Engineer: The target is the bacterial hydrogenase assembly protein HupF: MCLAIPAKVIELAQDMATVEVGGVHRRISTLMVPELELGDYVITHAGFALHKVQEDDALASLELLRELTEKVPQEGTGE

The starting nanobody, numbered sequentially rather than by an antibody scheme, is: QVKLQESGGGLVQPGESLTLSCAVSVRIDNFNLLGWYRQAPGKQREMVASILDIGILKYLDSVKGRFTVSRDNTKNTVKLQMNSLKPEDTAIYYCNAILEEGGDAYDYWGQGTQVTVSS

The two are predicted to dock like this:
Amino acid sequence: MCLAIPAKVIELAQDMATVEVGGVHRRISTLMVPELELGDYVITHAGFALHKVQEDDALASLELLRELTEKVPQEGTGE
Amino acid sequence: QVKLQESGGGLVQPGESLTLSCAVSVRIDNFNLLGWYRQAPGKQREMVASILDIGILKYLDSVKGRFTVSRDNTKNTVKLQMNSLKPEDTAIYYCNAILEEGGDAYDYWGQGTQVTVSS
């Protein structure tokens, strides 16, 4: 079972989007969620968006995931 | 390099059938999404039928029950069986595939094949 990590839509082009998680950009298909808009958060599977999530829920999930994966002190403090 | 090539388009009368075929230059076993889109003049391109790697088939509502998408992994082809064609199905039909690699989705498109259903 893959961990579902919300990604933020930062660019849209017809049937594709660029999403961002933790500064990493990924290109995905929007076929399953054609109503996506810039700034929306989505759950993805291997190259396509599965469903949109509410911003508050996405931010809470990302914070929880950050806490679970946190390691040595942050090197990008202030970034 | 992944190449997609459609065939099978043409001019038909309402109620007739056509089979579109898409030949893929590489094995299609690992593609995350395979399917068909169409674009009529003056309209946005719309998804018609898709096969997702999670075992789901997705169809545009207006074609459900009339169109069937399928794949043949042995021949590396994707097919669209179009029955009971209507003038509103007139469009250029494009084969589309999505392959995820290194965390990114790469989309591939054919050149398109014209389907015209006379009014």

How does it sit?

Analyst: It has no reliably predicted position on the target. Every structure and outcome we discuss is computed, and none is measured.

Engineer: The first variant combines K58M in CDR2 with D104R in CDR3, neither with known contacts. What happens to the bound state?

Analyst: It is predicted to be destabilised, so we keep the starting design. Neither version settles into place, leaving no contacts to explain why.

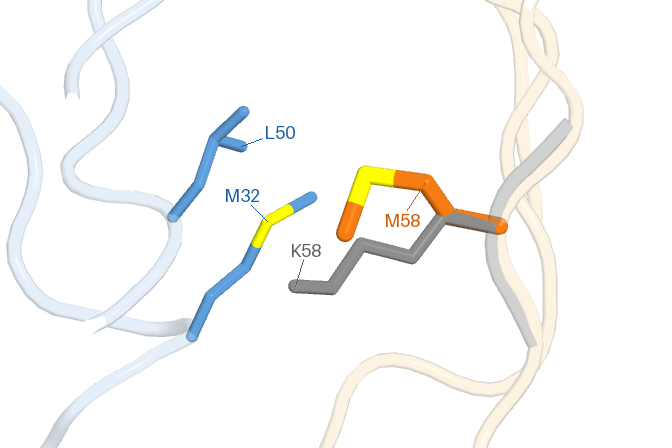
K58M near target Met32 and Leu50, with the old binder laid onto the new pose; close-ups show old side chains gray, new ones orange and target residues blue. Each close-up shows one of several predicted models, with close polar atoms joined by dashes; only those that persist from model to model count as bonds in the text.

Engineer: Summarise the binding consequence of E100D, shortening CDR3's Glu100, whose partners are also unknown.

Analyst: Enhanced predicted binding, making this the parent sequence for further substitutions. A pose emerges, with Asp100 against target Ala46 and Gly47, hydrogen bonding to the latter's backbone. The shorter side chain probably fits this loop more closely.

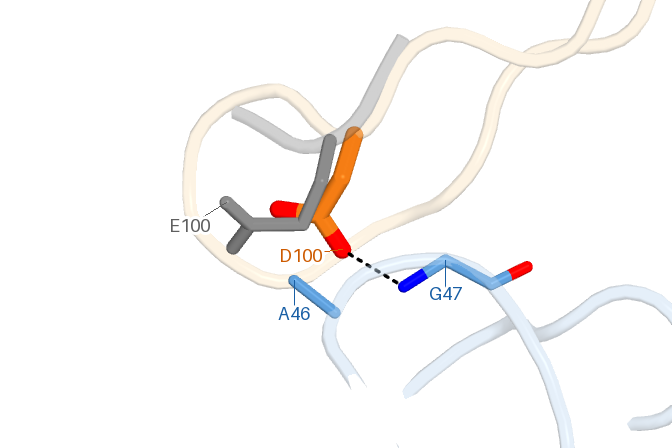
E100D beside target Ala46 and Gly47.

Engineer: CDR1's Leu33 rests on target Phe48, and CDR3's Gly103 grazes target Arg26 and Arg27. Do L33S and G103L make a better or worse binder?

Analyst: A far worse one in the model, with no dependable pose. Serine may sacrifice hydrophobic packing, or leucine may strain the loop.

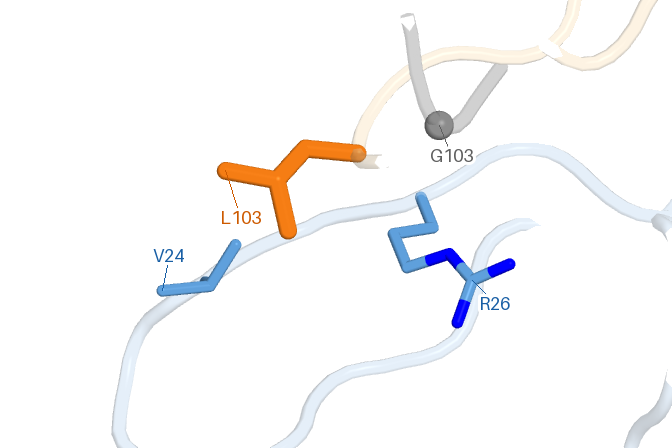
G103L near target Val24 and Arg26.

Engineer: CDR2's Asp53 hydrogen bonds to target His45, and CDR3's Asp107 touches target Met16. How do D53E and D107E affect the bound state?

Analyst: It is computed to be destabilised, and placement becomes uncertain. Both keep their charge, so the extra length is the likely problem, at either site.

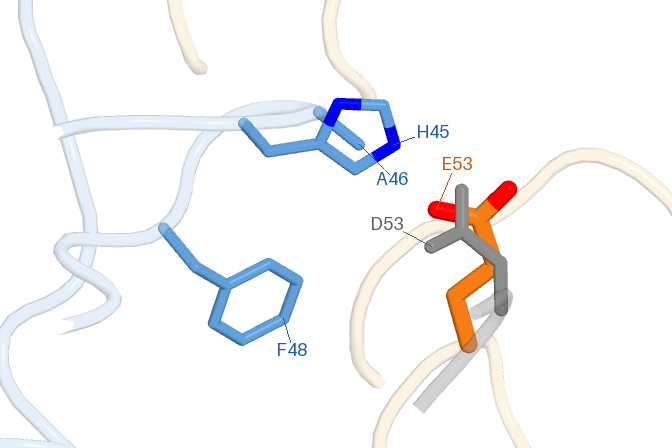
D53E near target His45, Ala46 and Phe48.

Engineer: CDR3's Ala105 pairs backbones with target Arg27 and touches target Ile28 and Gly47. What follows from A105V with D107H, again beside target Met16?

Analyst: Reduced predicted binding. His107 gains contacts, including a hydrogen bond to target Ser29, but Val105 loses the Arg27 pairing, and binder Asn32 and Asp104 lose hydrogen bonds to the target backbone. Those losses may outweigh the gains.

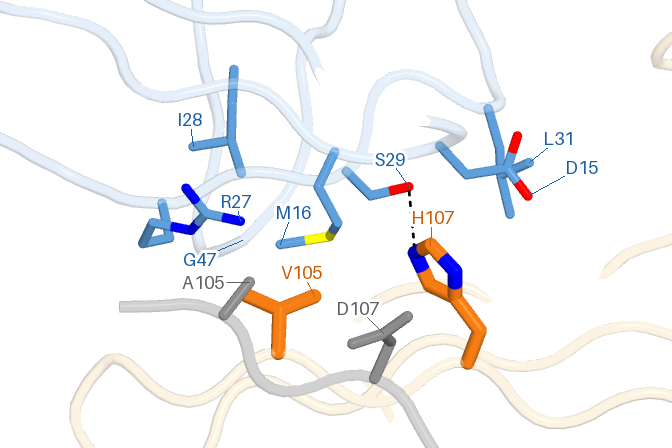
A105V and D107H near target Met16, Arg27, Ser29 and Gly47.

Engineer: CDR2's Ile54 leans on target His45. Is I54D better or worse?

Analyst: Worse, by prediction, and the pose is unresolved. A charge beside the binder's Asp53 may be unwelcome.

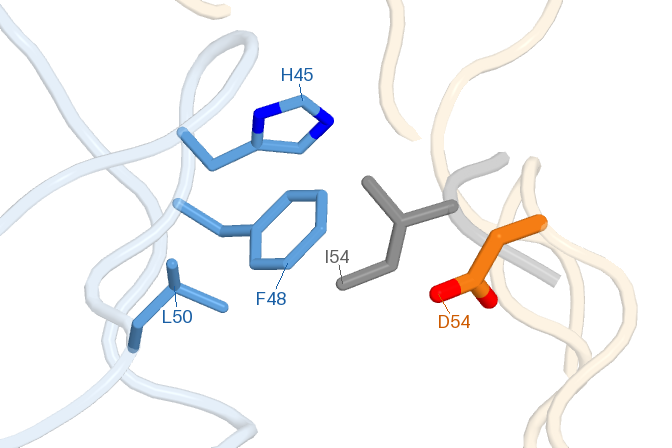
I54D near target His45, Phe48 and Leu50.

Engineer: And the bound state with D53Y, replacing the aspartate bonded to target His45?

Analyst: Destabilised in the model, without a clear pose. Like the glutamate result, this suggests a short hydrogen-bonding partner suits His45.

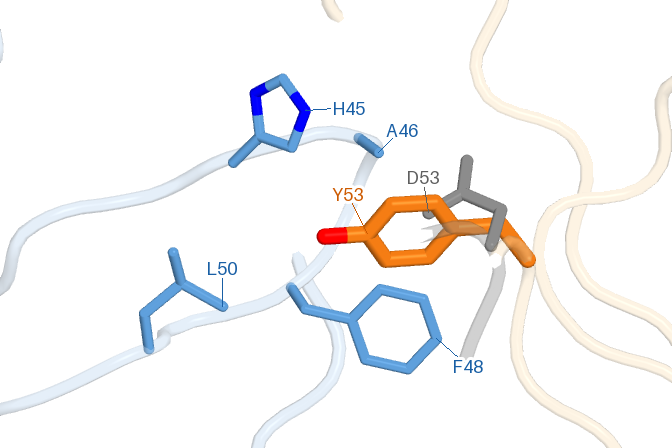
D53Y near target His45 and Phe48.

Engineer: CDR3's Asp104 bonds to target Arg27's backbone, while Asp107 touches target Met16. What do D104H and D107N do to binding?

Analyst: They are predicted to enhance it, and both enter the parent sequence. His104 lies against Arg27, Asn107 still touches Met16, and binder Gly103 now pairs backbones with Arg27. Shedding negative charge near target Asp15 may help, but neither substitution is isolated.

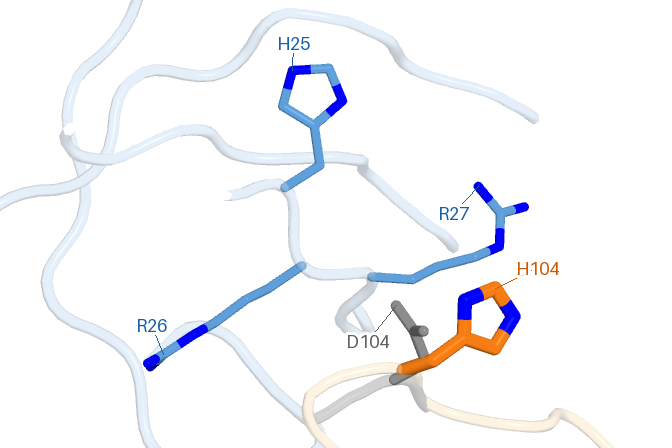
D104H beside target His25, Arg26 and Arg27.

Engineer: CDR1's Asn32 bonds to target Ala46's backbone, and Asp100 to target Gly47's. Better or worse with N32T and D100R?

Analyst: Far worse, the model says, with no settled placement. Both alter partners of the same target loop, where a long, positive arginine may fit poorly.

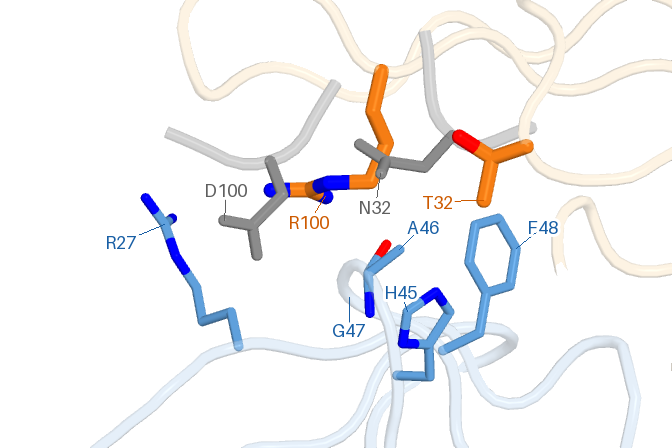
N32T and D100R around target Ala46, Gly47 and Phe48.

Engineer: N32V replaces that same asparagine, and A105T the alanine paired with target Arg27. How does the bound state fare?

Analyst: It is greatly destabilised in the prediction, and the pose is indeterminate. Both add branching next to the backbone, which may crowd these sites.

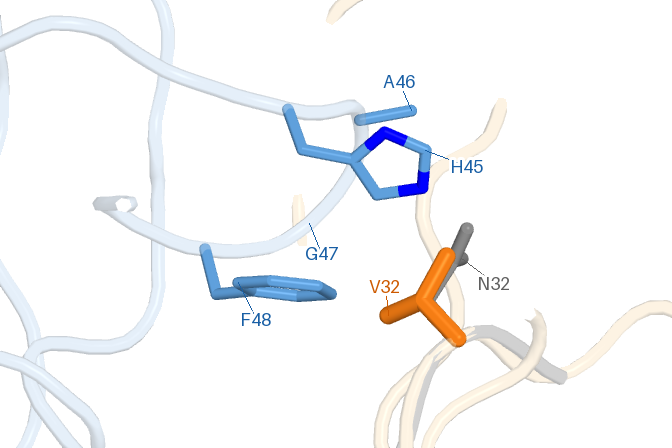
N32V, laid onto the earlier design's pose, near target Ala46 and Phe48.

Engineer: CDR2's Ser50 brushes target Leu31, and Asp53 holds target His45. Summarise S50I with D53K.

Analyst: Sharply reduced predicted binding, with no reliable pose. Lysine fits the pattern of longer residues faring badly at binder position 53, though isoleucine may contribute.

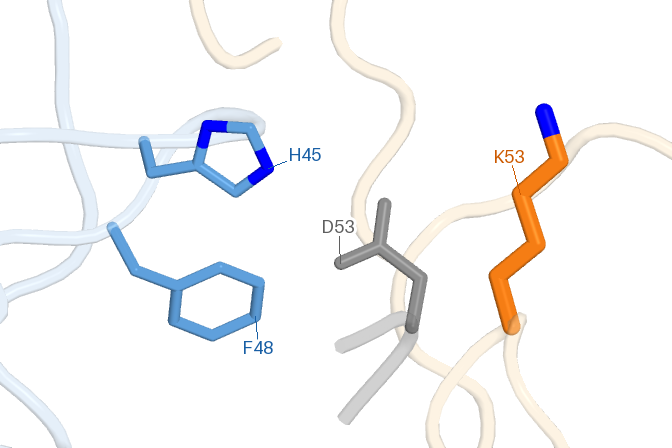
D53K near target His45 and Phe48.

Engineer: Asp100 bonds to target Gly47, and Asn107 touches target Met16. Do D100L and N107S give a better or worse binder?

Analyst: A far worse one as modelled, lacking a definite position. Leucine's side chain cannot make aspartate's hydrogen bond, a plausible cause, although serine could share the blame.

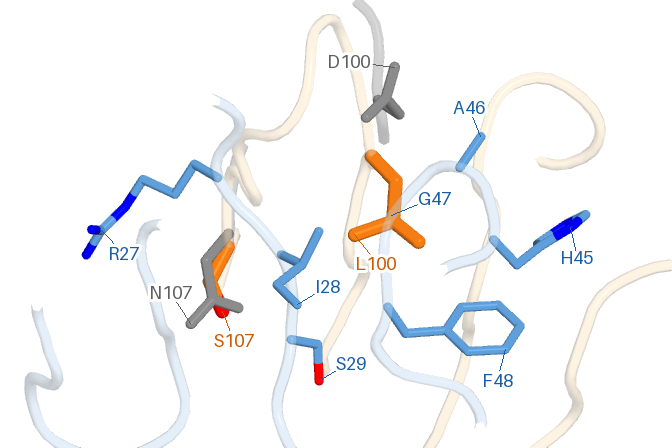
D100L and N107S, laid onto the earlier design's pose, near target Ser29, Ala46 and Gly47.

Engineer: Gly103 pairs backbones with target Arg27. What does G103V do to the bound state?

Analyst: It is predicted to be severely destabilised, and no convincing pose remains. The loop probably needs glycine's backbone freedom or small size.

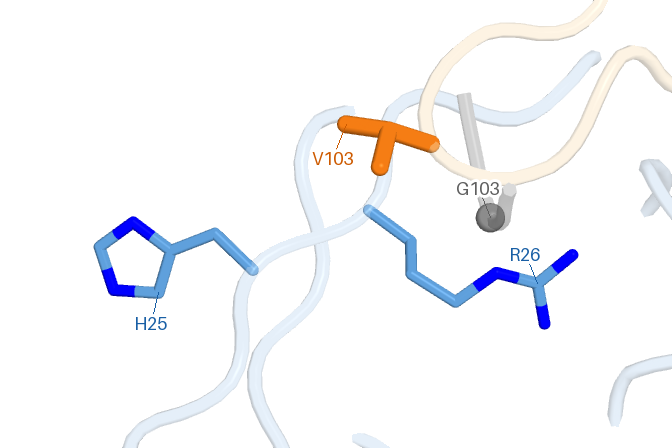
G103V near target His25 and Arg26.

Engineer: CDR3's Ile98 contacts target Met16 and Ser29. What is the consequence of I98V?

Analyst: Enhanced computed binding, so it joins the parent sequence. Val98 keeps Ser29 and trades Met16 for target Gly47, while binder Leu33 and Ser50 reach target Met32. Removing a methyl group may let the surfaces settle together.

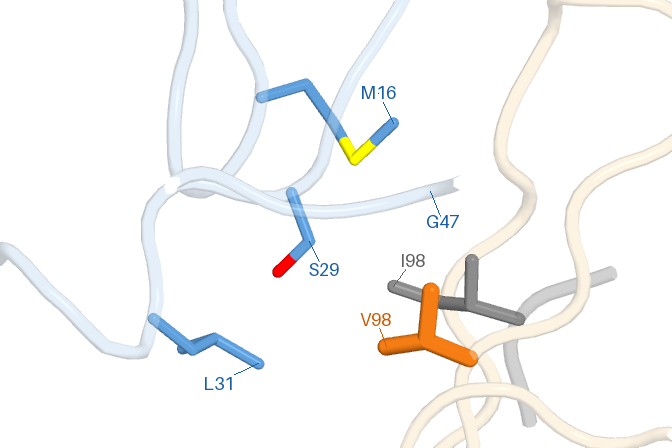
I98V among target Met16, Ser29, Leu31 and Gly47.

Engineer: Asn32 bonds to target Ala46, and Ile54 rests on target His45 and Leu50. Better or worse with N32G and I54T?

Analyst: Neither; predicted binding stays comparable, and the parent sequence stands. Both new residues hardly reach the target, but binder Lys58 meets target Met32 and Asn107 bonds to target Asp15's backbone, perhaps compensating. Asn32's hydrogen bond appears dispensable.

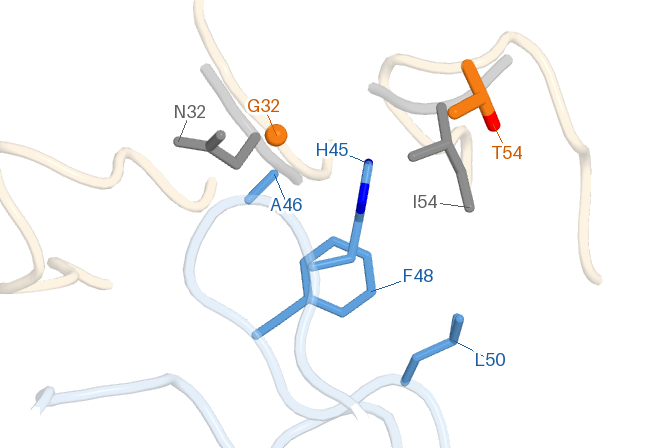
N32G and I54T near target His45, Ala46, Phe48 and Leu50.

Engineer: With Val98 in place, Gly103 still pairs with target Arg27. How does G103V affect the bound state now?

Analyst: Again it is heavily destabilised in the model, with no trustworthy pose. Glycine's apparent advantage survives the change of background.

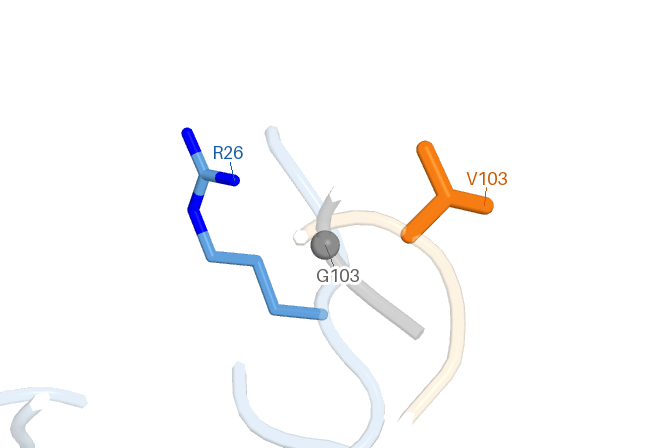
G103V, laid onto the earlier design's pose, near target Arg26.

Engineer: Summarise G103P, at that same glycine facing target Arg27.

Analyst: Greatly reduced predicted binding. Pro103 keeps the backbone pairing, but despite some new contacts, binder Asn32 loses its hydrogen bond and binder Arg45 its salt bridge to target Asp15. As with valine, restricting the loop may upset the wider fit.

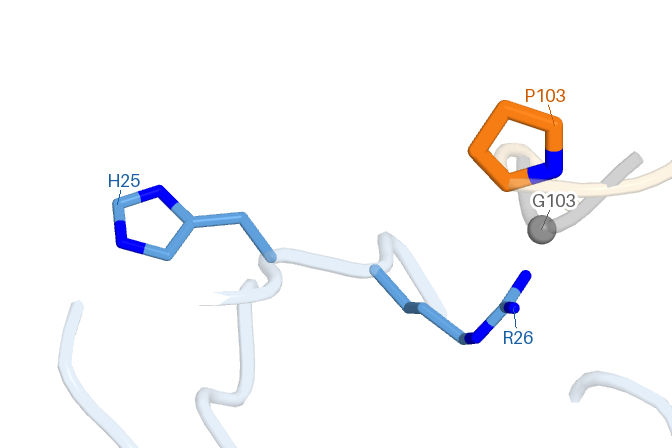
G103P near target His25 and Arg26.

Engineer: N32G removes the side chain bonded to target Ala46, and N96I replaces a CDR3 asparagine skimming target Leu31. Better or worse?

Analyst: A better binder by prediction, and both enter the parent sequence. Gly32 makes little contact, while Ile96 packs against Leu31, binder Tyr37 bonds to Leu31's backbone, and binder Met47 meets target Leu31 and Met32. A fuller hydrophobic cluster is a plausible reason, though neither substitution appears alone.

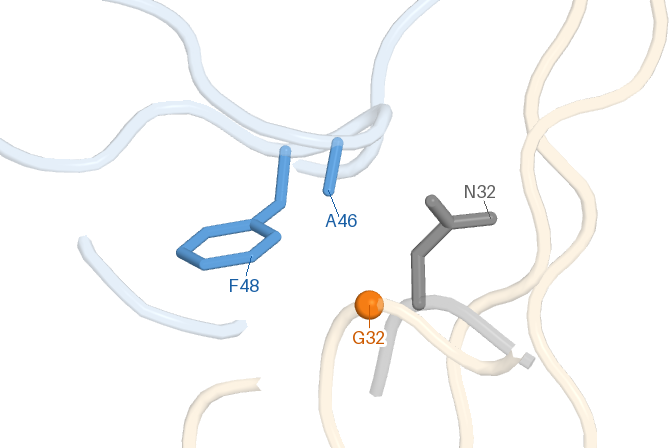
N32G beside target Ala46 and Phe48.

Engineer: What does I96Y, replacing that isoleucine against target Leu31, do to the bound state?

Analyst: It is predicted to be destabilised, so Ile96 stays. Tyr96 still touches Leu31, but binder Met47 loses target Leu31 and Met32, suggesting the larger ring disrupts the cluster.

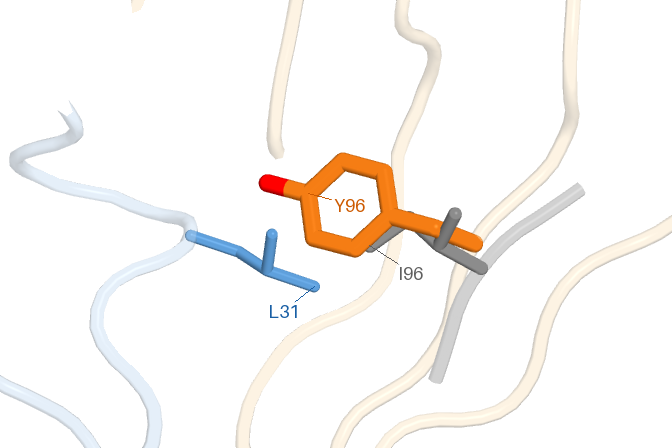
I96Y beside target Leu31.

Engineer: Which design is best overall?

Analyst: The one carrying N32G, N96I, I98V, E100D, D104H and D107N: QVKLQESGGGLVQPGESLTLSCAVSVRIDNFGLLGWYRQAPGKQREMVASILDIGILKYLDSVKGRFTVSRDNTKNTVKLQMNSLKPEDTAIYYCIAVLDEGGHAYNYWGQGTQVTVSS

Its predicted binding is far better than the starting design's, though the modelled interface is only moderately certain.

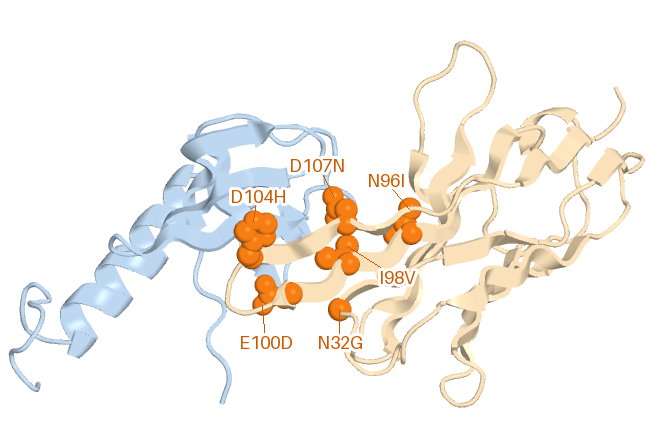
The final complex, with the target pale blue, the binder pale orange and side chains that differ from the start as orange spheres.

Engineer: So what does this target want from a binder?

Analyst: The predictions favor hydrophobic side chains around target Leu31, Met32 and Phe48, supplied by binder Leu33, Tyr37, Met47, Leu52, Ile96 and Trp109. Moderate size suits CDR3, with isoleucine preferred to tyrosine at 96 and valine to isoleucine at 98.

They also favor backbone pairing with target Arg27 through the binder's small Gly103 and Ala105, with His104 alongside. Short aspartates suit binder position 53, facing target His45, and position 100, facing target Ala46 and Gly47. Binder Arg45 forms a salt bridge with target Asp15, while neutral Asn107 bonds to that residue's backbone and to target Ser29.

The predictions argue against replacing Gly103, lengthening the side chains at binder positions 53 or 100, or putting aspartate at 54. Branched residues at 32 and 105 also look risky, although that evidence comes only from paired substitutions.